# Notebook: a two-helix minibinder on a diacylglyceryl transferase

## The starting design and how it sits

The target is a diacylglyceryl transferase from Rhodobacterales; the sequence used may be only one domain of it. The binder is an 82-residue minibinder. Nothing here was tested at the bench: the structures and the effects on binding are all model predictions.

Target sequence: MLDNDETDPLEIVENLAEKRDWEFNRIGDDHVAIVIEGLWRNYFMSLSKSHMADGMIKLVCTFELVAKEKYSDKLYEVLNLINQEVWIGSFSYCQEKELIMFRYGVSFTEILNPTYEQMSNLLEKSFEYCERYYPVFQMVYSGKSNVMDALDLVLGVTNGEA

Starting binder sequence: SLSEGEREARRKLAEGFIEILGRPVEEKIRDIRREGDDEEARRRIDDLRRQFERFARRVLRRLGLPIDERARRFLERVLRAL

A model of the two together, with the target as the first chain:
């Protein structure tokens, strides 16, 4: 029985994945892995409890980019610009695995656990950011677009010019 | 209003963007077909095609391009390639 009607946040995540018909696996007592089918790719989302700091939940969501060519050196520029646009978390690129990673860490107090809705919003926003920004990463990685043109098409920052 | 040159430049940008972004969608659809050819797979593929078409139309609109006959023919060609 939880102390103050707490629900295990990873159990909430499992329930959310079940309701969304997302494939998921619970790994031990501190990790849930989820596969989410998006338009562009399947996103591999990992939620874990920190072993070192109580009340910490870490989300990592990864996807690959599609290209036979080497990555564009402009990818680091677009990472910087996109990270200025997001409200939570950040994107990074792991060159060795050729993966974009979205990472977000959340700290809750000892006497509060995240609610079902807070966990739902965390998963939804993380998925939304991956879906929203994938086209920007992909266009820049392919070497077919400069950073600002790709951002303009996705974010609609060019408005009213007609 | 856009000049003819500006409109043509925006159209080329949009078409290039849409064609390149069709490749990951095509790969995903190919993977779904590899997993199986049942009704669930077909529903997933149809849904992806509709989502991609909506995205492509948004790109055109954001660049101030009409969904005219040229745009419709282009979209039909790209969607058939998926």
């Amino acid at each position: 029985m939880l102390d103050n009607d707490e629900t295990d946040p990873l159990e909430i995540v499992e329930n959310l994945a079940e309701k969304r018909d997302w494939e998921f696996n619970r790994i031990g007592d501190d990790h849930v892995a989820i596969v989410i089918e998006g338009l562009w790719r399947n996103y591999f989302m990992s939620l874990s409890k920190s072993h070192m700091a109580d009340g910490m939940i870490k989300l990592v969501c990864t996807f690959e980019l599609v290209a036979k060519e080497k990555y564009s050196d402009k990818l680091y520029e677009v990472l910087n610009l996109i990270n200025q646009e997001v409200w939570i978390g950040s994107f990074s690129y792991c060159q060795e695995k050729e993966l974009i990673m979205f990472r977000y860490g959340v700290s809750f107090t000892e006497i509060l656990n995240p609610t079902y809705e807070q966990m739902s919003n965390l998963l939804e926003k993380s998925f939304e950011y991956c879906e929203r920004y994938y086209p920007v990463f992909q266009m820049v990685y392919s070497g077919k677009s400069n950073v600002m043109d790709a951002l303009d098409l996705v974010l609609g920052v060019t408005n009213g010019e007609a | 209003s856009l000049s003819e040159g500006e409109r043509e430049a925006r159209r080329k940008l949009a078409e290039g963007f849409i064609e390149i972004l069709g490749r990951p969608v095509e790969e995903k659809i190919r993977d779904i077909r590899r997993e199986g050819d049942d009704e669930e797979a077909r529903r997933r593929i149809d849904d992806l095609r509709r989502q991609f078409e909506r995205f492509a139309r948004r790109v055109l609109r954001r660049l101030g391009l009409p969904i005219d006959e040229r745009a419709r023919r282009f979209l039909e060609r790209v969607l058939r390639a998926l």

In the modelled complex, two binder helices lay against the target. On helix 1, binder Phe17, Ile20 and Leu21 covered a mostly nonpolar patch that included target Met139, Ala150 and Leu153. Further along, binder Val25 and Lys28 reached the target loop from Gly38 to Arg41, where Lys28 hydrogen-bonded to the backbone of Gly38 and to Asn42. Binder Glu27 formed a salt bridge with target Arg41.

Helix 2 supplied binder Phe52 and Phe55 against target Trp40, Leu48 and Gln51 against target Leu39, and Arg44 in a salt bridge with target Glu37. Near its end, binder Val59, Arg62 and Leu63 gathered around target Leu153.

## The nonpolar patch and target Trp40

The first variant carried two mutations, isoleucine 20 to leucine on helix 1 and phenylalanine 52 to methionine on helix 2. Its predicted affinity was lower, so the starting design remained the template. Both new side chains kept their old partners: Leu20 still touched target Met139 and Lys144, and Met52 still touched target Trp40. Elsewhere, binder Glu27 lost its contact with target Val66. One possible reason is that methionine has no aromatic ring to offer Trp40.

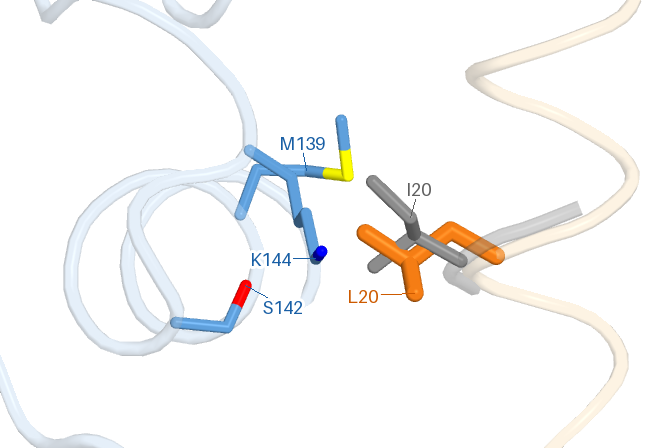
Close-up of isoleucine 20 to leucine, with the old side chain in gray, the new one in orange and target Met139, Ser142 and Lys144 in blue. Here and below, any dashes link polar atoms that lie close in one sampled model; the text follows the consensus of the predictions, so the two can differ.

The next variant combined phenylalanine 17 to isoleucine, isoleucine 20 to valine, valine 25 to leucine and arginine 62 to lysine. Predicted affinity was much lower, and the template did not change. Before mutation, Phe17 lay on target Met139, Ala150 and Leu153, Val25 on Leu39 and Trp40, and Arg62 on Leu153 and Gly156. The model could not place this variant reliably, so its new contacts are unknown. Isoleucine is smaller than phenylalanine and not aromatic, which may have left the patch less well covered, though four mutations came together.

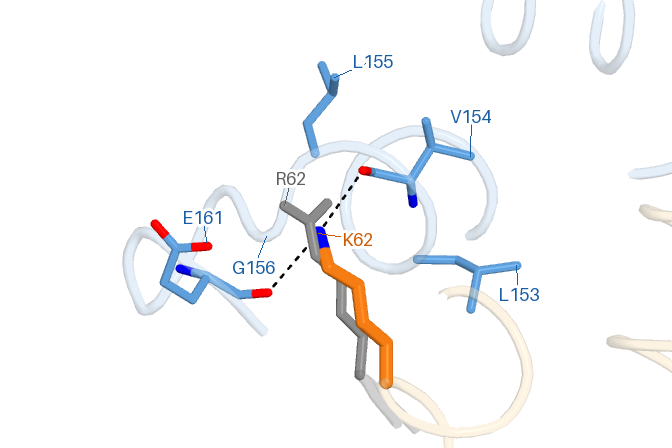
Close-up of arginine 62 to lysine, with target Leu153, Val154, Leu155, Gly156 and Glu161.

Another four-part variant followed: arginine 10 to tyrosine, glutamate 27 to histidine, phenylalanine 55 to leucine and arginine 62 to methionine. Its predicted affinity fell far below the template's, which was kept. Arg10 had no steady contact with the target, whereas Glu27 had its salt bridge to target Arg41 and Phe55 sat on target Trp40 and Pro135. Again no trustworthy pose came back. Leucine 55 lacks the ring that phenylalanine held against Trp40, a plausible part of the loss.

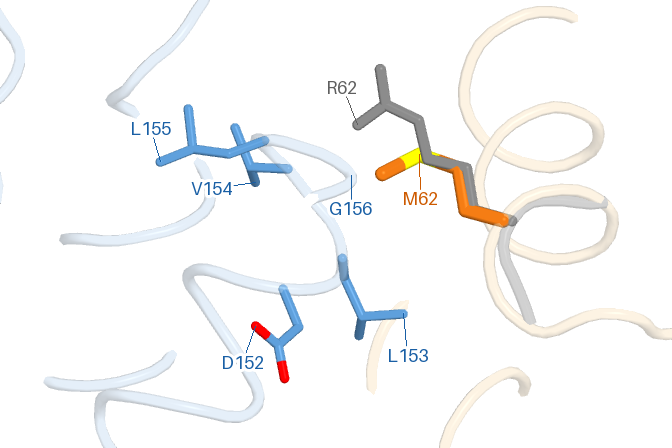
Close-up of arginine 62 to methionine, laid onto the earlier design's pose, with target Asp152, Leu153, Val154, Leu155 and Gly156.

## The target loop from Gly38 to Asn42

Here the mutations were serine 1 to histidine, leucine 21 to asparagine, lysine 28 to asparagine and glutamine 51 to methionine. The variant had much lower predicted affinity and was not carried forward. In the template, Leu21 touched target Trp40, Pro135, Gln138 and Met139, Lys28 held the Gly38 loop, and Gln51 lay on target Leu39; Ser1 made no steady contact. With no dependable pose for the variant, the contacts do not show which of the four was to blame.

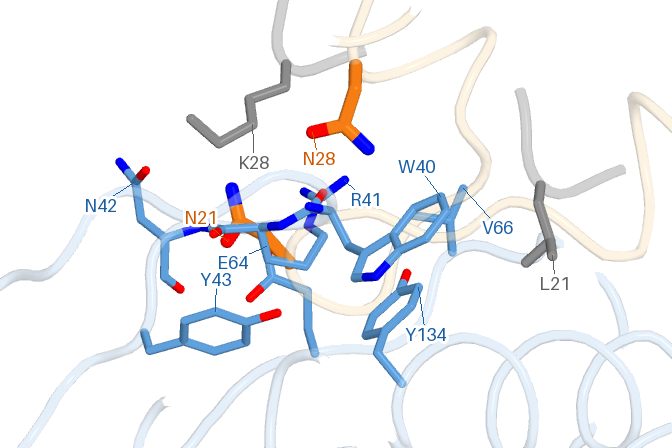
Close-up of leucine 21 to asparagine and lysine 28 to asparagine, laid onto the earlier design's pose, with target Trp40, Arg41, Asn42, Tyr43, Glu64, Val66 and Tyr134.

Two mutations made up the next variant, lysine 28 to arginine and phenylalanine 55 to leucine. Predicted affinity was again much lower, leaving the template as it was. Arginine keeps the positive charge that lysine 28 had beside the target loop, so charge alone does not account for the drop. The loss of the aromatic ring at position 55, facing target Trp40, is a likelier contributor, but the model gave no reliable pose to check this against.

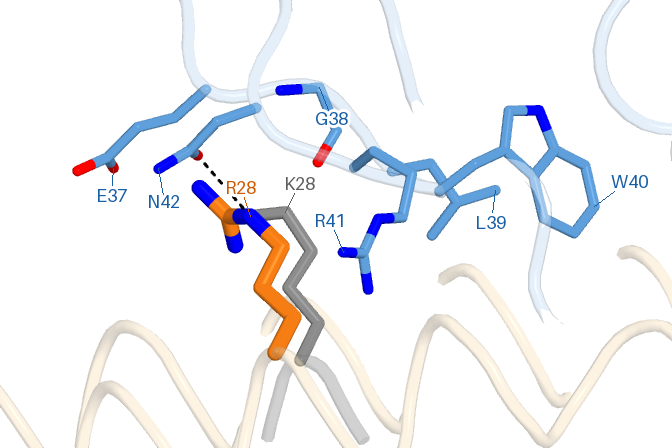
Close-up of lysine 28 to arginine, with target Glu37, Gly38, Leu39, Trp40, Arg41 and Asn42.

Valine 25 to tyrosine was then paired with arginine 62 to histidine. The result was much lower predicted affinity, and the template stood. Val25 is a small nonpolar residue on target Leu39 and Trp40, while Arg62 reached target Leu153 and Gly156. Tyrosine is far bulkier than valine and may not have fitted between the helix and the loop. The variant's own pose was too uncertain to confirm it.

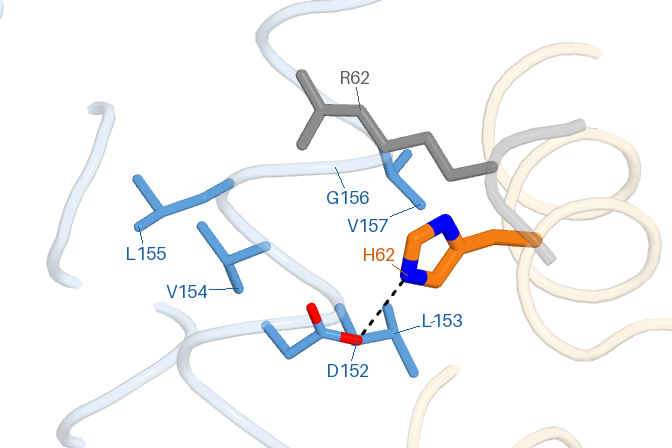
Close-up of arginine 62 to histidine, with target Asp152, Leu153, Val154, Leu155, Gly156 and Val157.

## Along helix 1, from target Lys144 to Arg41

This variant brought four mutations to helix 1: glycine 16 to glutamate, leucine 21 to asparagine, glutamate 27 to glutamine and aspartate 31 to glutamate. Predicted affinity was much higher, and the variant became the new template. Gly16 had made no steady contact, but Glu16 reached target Met139 and Lys144. Asn21 gave up Met139, kept Trp40, Pro135 and Gln138, and gained a hydrogen bond to the backbone of Pro135. Gln27 lost the salt bridge to target Arg41 and made only slight contact there, as did Glu31. Glu16's negative charge near positive Lys144 is a reasonable partial explanation, but the four effects cannot be separated. Leucine 21 to asparagine had also appeared in a much weaker variant, so it is not harmful in every setting.

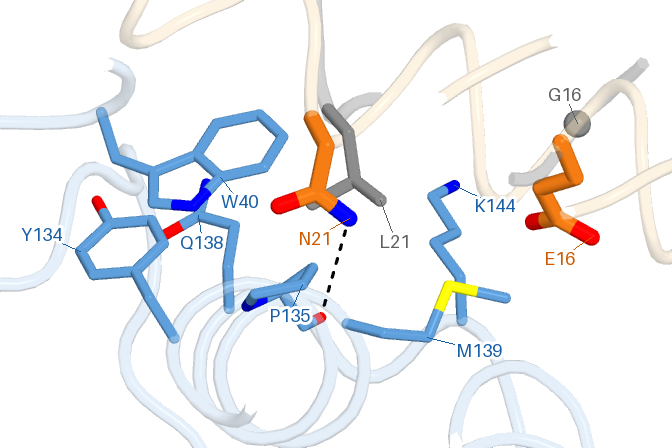
Close-up of leucine 21 to asparagine and glycine 16 to glutamate, with target Trp40, Tyr134, Pro135, Gln138, Met139 and Lys144.

On the new template, the mutations were leucine 13 to glutamine, glutamine 51 to glutamate, arginine 62 to glutamine and glycine 64 to proline. Predicted affinity was much lower, and the template was retained. Leu13 had rested on target Asp149 and Leu153, and Arg62 had hydrogen-bonded to the backbone of target Val154. Gly64 had no steady contact. Polar glutamine is probably a poorer match than leucine for Leu153, but with no reliable pose and four mutations this is only a partial guess.

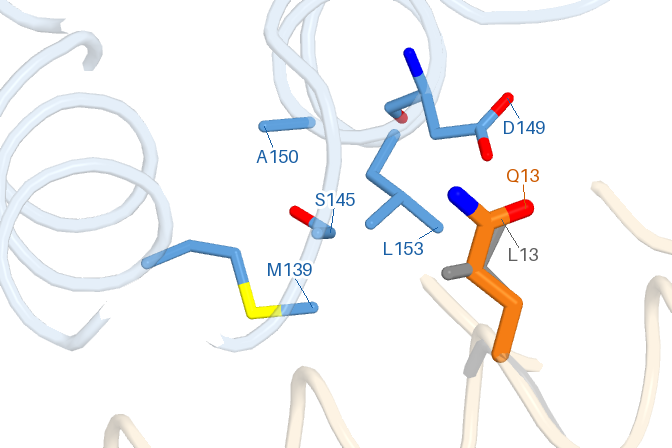
Close-up of leucine 13 to glutamine, laid onto the earlier design's pose, with target Met139, Ser145, Asp149, Ala150 and Leu153.

Isoleucine 20 to valine and lysine 28 to asparagine came next. This pair gave higher predicted affinity and was carried forward as the template. Val20 kept target Gln138, Met139 and Lys144 but let go of Ser142. Lys28 had formed a salt bridge with target Glu37 and a hydrogen bond to the backbone of Gly38; Asn28 gave up the salt bridge and hydrogen-bonded to the backbones of both Gly38 and Leu39. A short, polar side chain may suit that exposed backbone. Elsewhere, binder Phe17 gained target Ala150 and Pro24 gained Arg41, while Arg62 lost its hydrogen bond to the backbone of Val154.

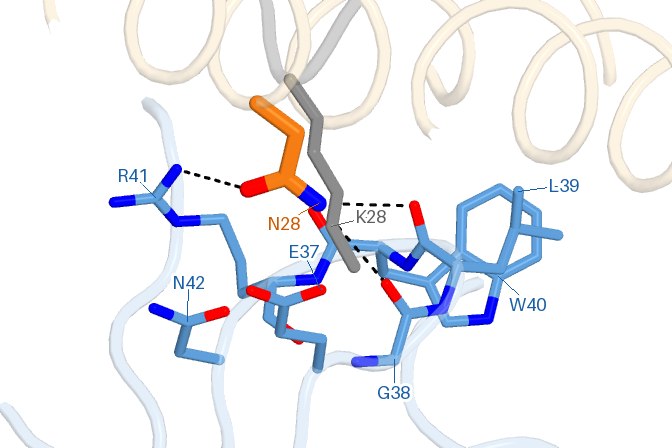
Close-up of lysine 28 to asparagine, with target Glu37, Gly38, Leu39, Trp40, Arg41 and Asn42.

## Around target Met139 and Lys144

Valine 20 to glutamate was joined by leucine 48 to valine on helix 2. Predicted affinity dropped by a large margin, and the template was unchanged. Val20 had touched target Gln138, Met139 and Lys144; Leu48 had touched target Leu39. Although Lys144 might welcome a negative charge, glutamate is a poor substitute for a nonpolar side chain against Met139, which may explain some of the loss. No firm pose was available to show where it went.

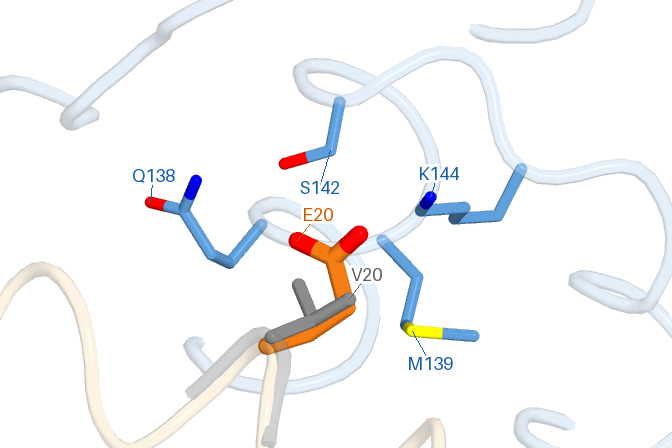
Close-up of valine 20 to glutamate, laid onto the earlier design's pose, with target Gln138, Met139, Ser142 and Lys144.

The following variant had glutamate 16 to glutamine and valine 25 to tryptophan. It too showed much lower predicted affinity and was set aside. By this stage Glu16 formed a salt bridge with target Lys144 and a hydrogen bond with Asn146. Glutamine is similar in size but uncharged, so it could not have kept the salt bridge, a likely cost. Tryptophan is also much larger than the valine that had sat on target Leu39 and Trp40, and the two changes cannot be told apart.

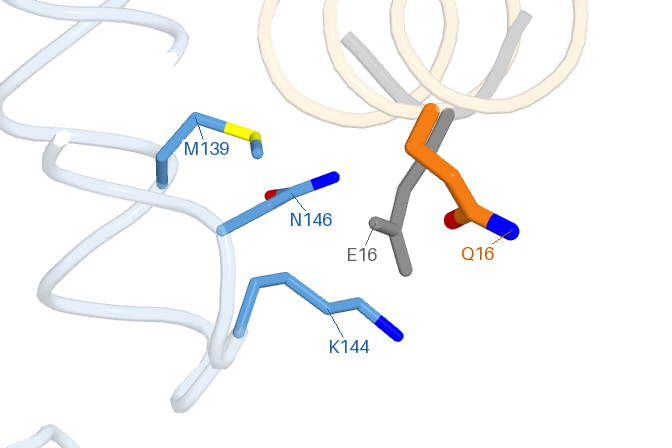
Close-up of glutamate 16 to glutamine, laid onto the earlier design's pose, with target Met139, Lys144 and Asn146.

Four mutations were then combined: glutamate 16 to leucine, asparagine 28 to phenylalanine, glutamine 51 to aspartate and arginine 62 to lysine. Predicted affinity was much lower, and the template was kept. Leucine 16 and phenylalanine 28 both put nonpolar side chains where polar ones had paired with the target, Glu16 with Lys144 and Asn28 with the backbones of Gly38 and Leu39. Losing those pairings probably hurt, though the variant could not be modelled with confidence.

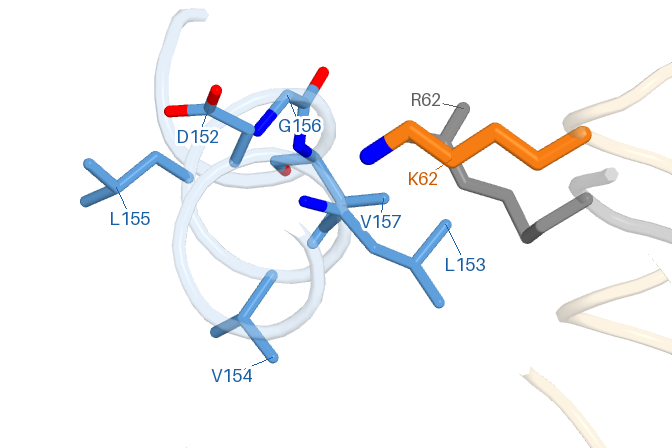
Close-up of arginine 62 to lysine, laid onto the earlier design's pose, with target Asp152, Leu153, Val154, Leu155, Gly156 and Val157.

## The start of helix 1, near target Asn146 to Leu153

Leucine 13 to phenylalanine and isoleucine 32 to histidine formed the next variant. Predicted affinity was higher, and this became the template. Phe13 kept Leu13's contacts with target Asn146 and Asp149 and added Ala150. His32, where isoleucine had made no steady contact, only grazed target Glu37. The backbone of binder Val20 also gained a hydrogen bond to target Gln138. The larger nonpolar side chain at position 13 may have covered more of the target, but the pair was not tested separately.

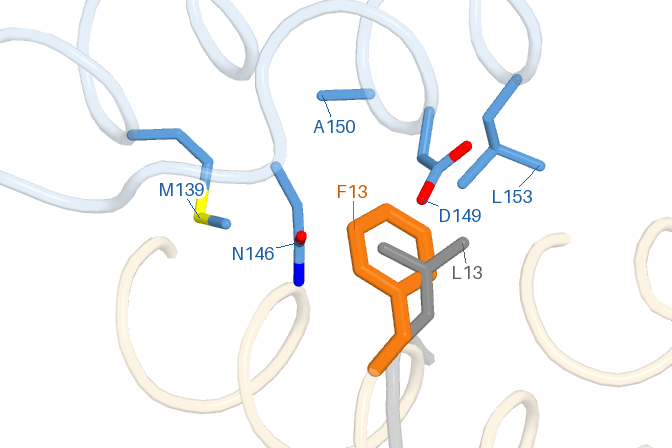
Close-up of leucine 13 to phenylalanine, with target Met139, Asn146, Asp149, Ala150 and Leu153.

Phenylalanine 17 to isoleucine returned, now with arginine 62 to leucine. The variant's predicted affinity was much lower, so the template was not replaced. Phe17 had covered target Pro135, Met139, Ala150 and Leu153, and Arg62 had hydrogen-bonded to the backbone of Leu153. Leucine's side chain cannot make that hydrogen bond, which may be part of the cost. The new pose was not dependable.

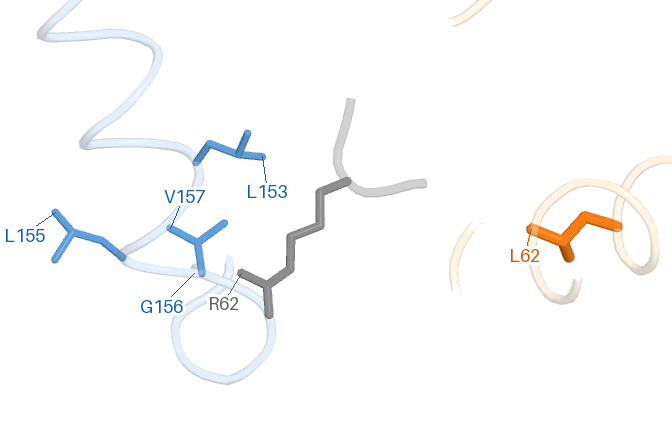
Close-up of arginine 62 to leucine, laid onto the earlier design's pose, with target Leu153, Leu155, Gly156 and Val157.

The next set, all on helix 1, was phenylalanine 17 to leucine, arginine 23 to glutamate, valine 25 to threonine and glutamate 31 to arginine. Predicted affinity again fell sharply, and the template held. Glu31 had by now formed a salt bridge with target Arg41. Arginine there would set two positive charges near each other, a likely penalty. Arg23 had only brushed target Val66. Without a trustworthy pose, the four cannot be ranked.

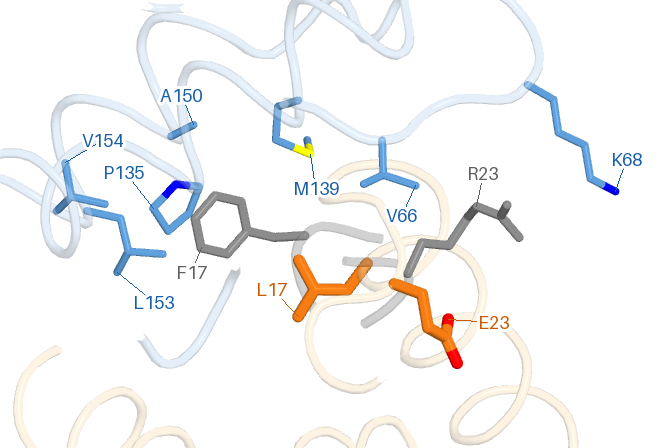
Close-up of phenylalanine 17 to leucine and arginine 23 to glutamate, laid onto the earlier design's pose, with target Val66, Lys68, Pro135, Met139, Ala150, Leu153 and Val154.

## Back to the Gly38 loop

Arginine 23 to glutamate reappeared with asparagine 28 to glutamine, arginine 30 to aspartate and histidine 32 to isoleucine. Predicted affinity was much lower, with no change of template. Only Asn28 had firm contacts, its hydrogen bonds to the backbones of target Gly38 and Leu39. Glutamine carries the same polar group on a longer side chain, and the extra length may have spoiled the fit. The weak or absent contacts at the other three positions do not explain so large a drop.

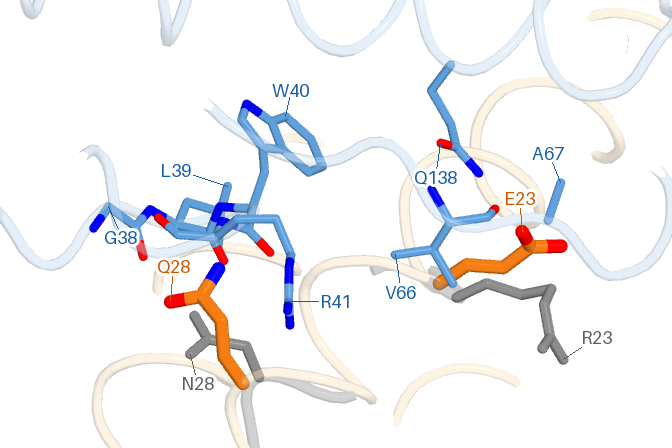
Close-up of asparagine 28 to glutamine and arginine 23 to glutamate, laid onto the earlier design's pose, with target Gly38, Leu39, Trp40, Arg41, Val66, Ala67 and Gln138.

Phenylalanine 13 to histidine was combined with asparagine 28 to arginine. Predicted affinity was much lower, and the template remained in place. This time the pose could be read. His13 lost target Asn146 and Ala150 but touched Ser145, Asp149 and Leu153. Arg28 gained a salt bridge with target Glu37, a hydrogen bond to Asn42 and contacts with Trp40 and Arg41, while keeping its bond to the backbone of Gly38 and losing the one to Leu39. Binder Pro24 lost Arg41 and Val66. One possible cost is Arg28's positive charge beside positive Arg41, yet the contacts as a whole do not account for the size of the drop.

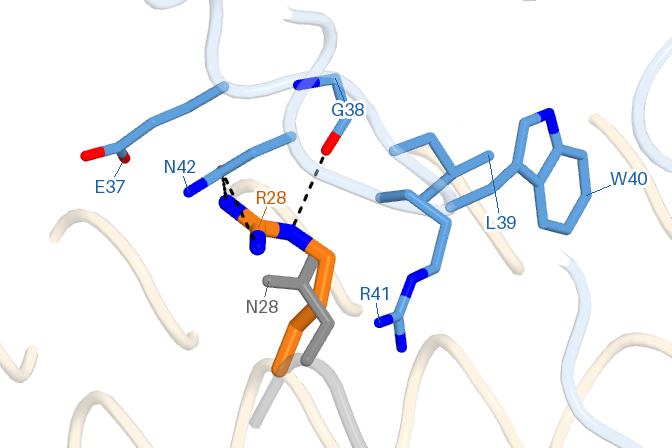
Close-up of asparagine 28 to arginine, with target Glu37, Gly38, Leu39, Trp40, Arg41 and Asn42.

## The final design

The best design overall was the variant that introduced phenylalanine 13 and histidine 32, built on the earlier changes at positions 16, 20, 21, 27, 28 and 31. Its predicted affinity was much higher than the starting design's, and its modelled interface was confident.

Final binder sequence: SLSEGEREARRKFAEEFIEVNGRPVEQNIREHRREGDDEEARRRIDDLRRQFERFARRVLRRLGLPIDERARRFLERVLRAL

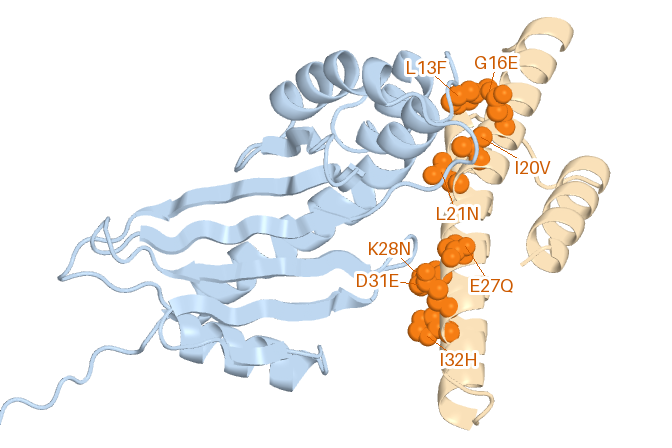
The whole final complex, with the target in pale blue, the binder in pale orange and the side chains that differ from the start shown as orange spheres.

## What this target wants from a binder

The predictions favor a nonpolar helix 1 face against target Pro135, Met139, Ala150 and Leu153. Phenylalanine suited position 17, where isoleucine and leucine appeared only in much weaker variants. Position 13 favored phenylalanine or leucine over glutamine or histidine. Position 20 favored valine, with glutamate best avoided. Position 25 also favored valine, since leucine, tyrosine, tryptophan and threonine all came with large losses.

Charge and polarity mattered at particular spots. Glutamate at position 16 suited target Lys144, and glutamate at 31 suited Arg41. Asparagine at 21 and 28 could bond to the target backbone at Pro135 and at Gly38 and Leu39, although both also appeared together in one early, much weaker variant. At position 28, phenylalanine, glutamine and arginine are best avoided.

On helix 2, the predictions favor keeping phenylalanine at 52 and 55 against target Trp40, and arginine at 62 near Leu153, where lysine, methionine, histidine, glutamine and leucine all accompanied large losses. Every variant changed at least two residues, so these preferences are patterns across combinations, not isolated effects.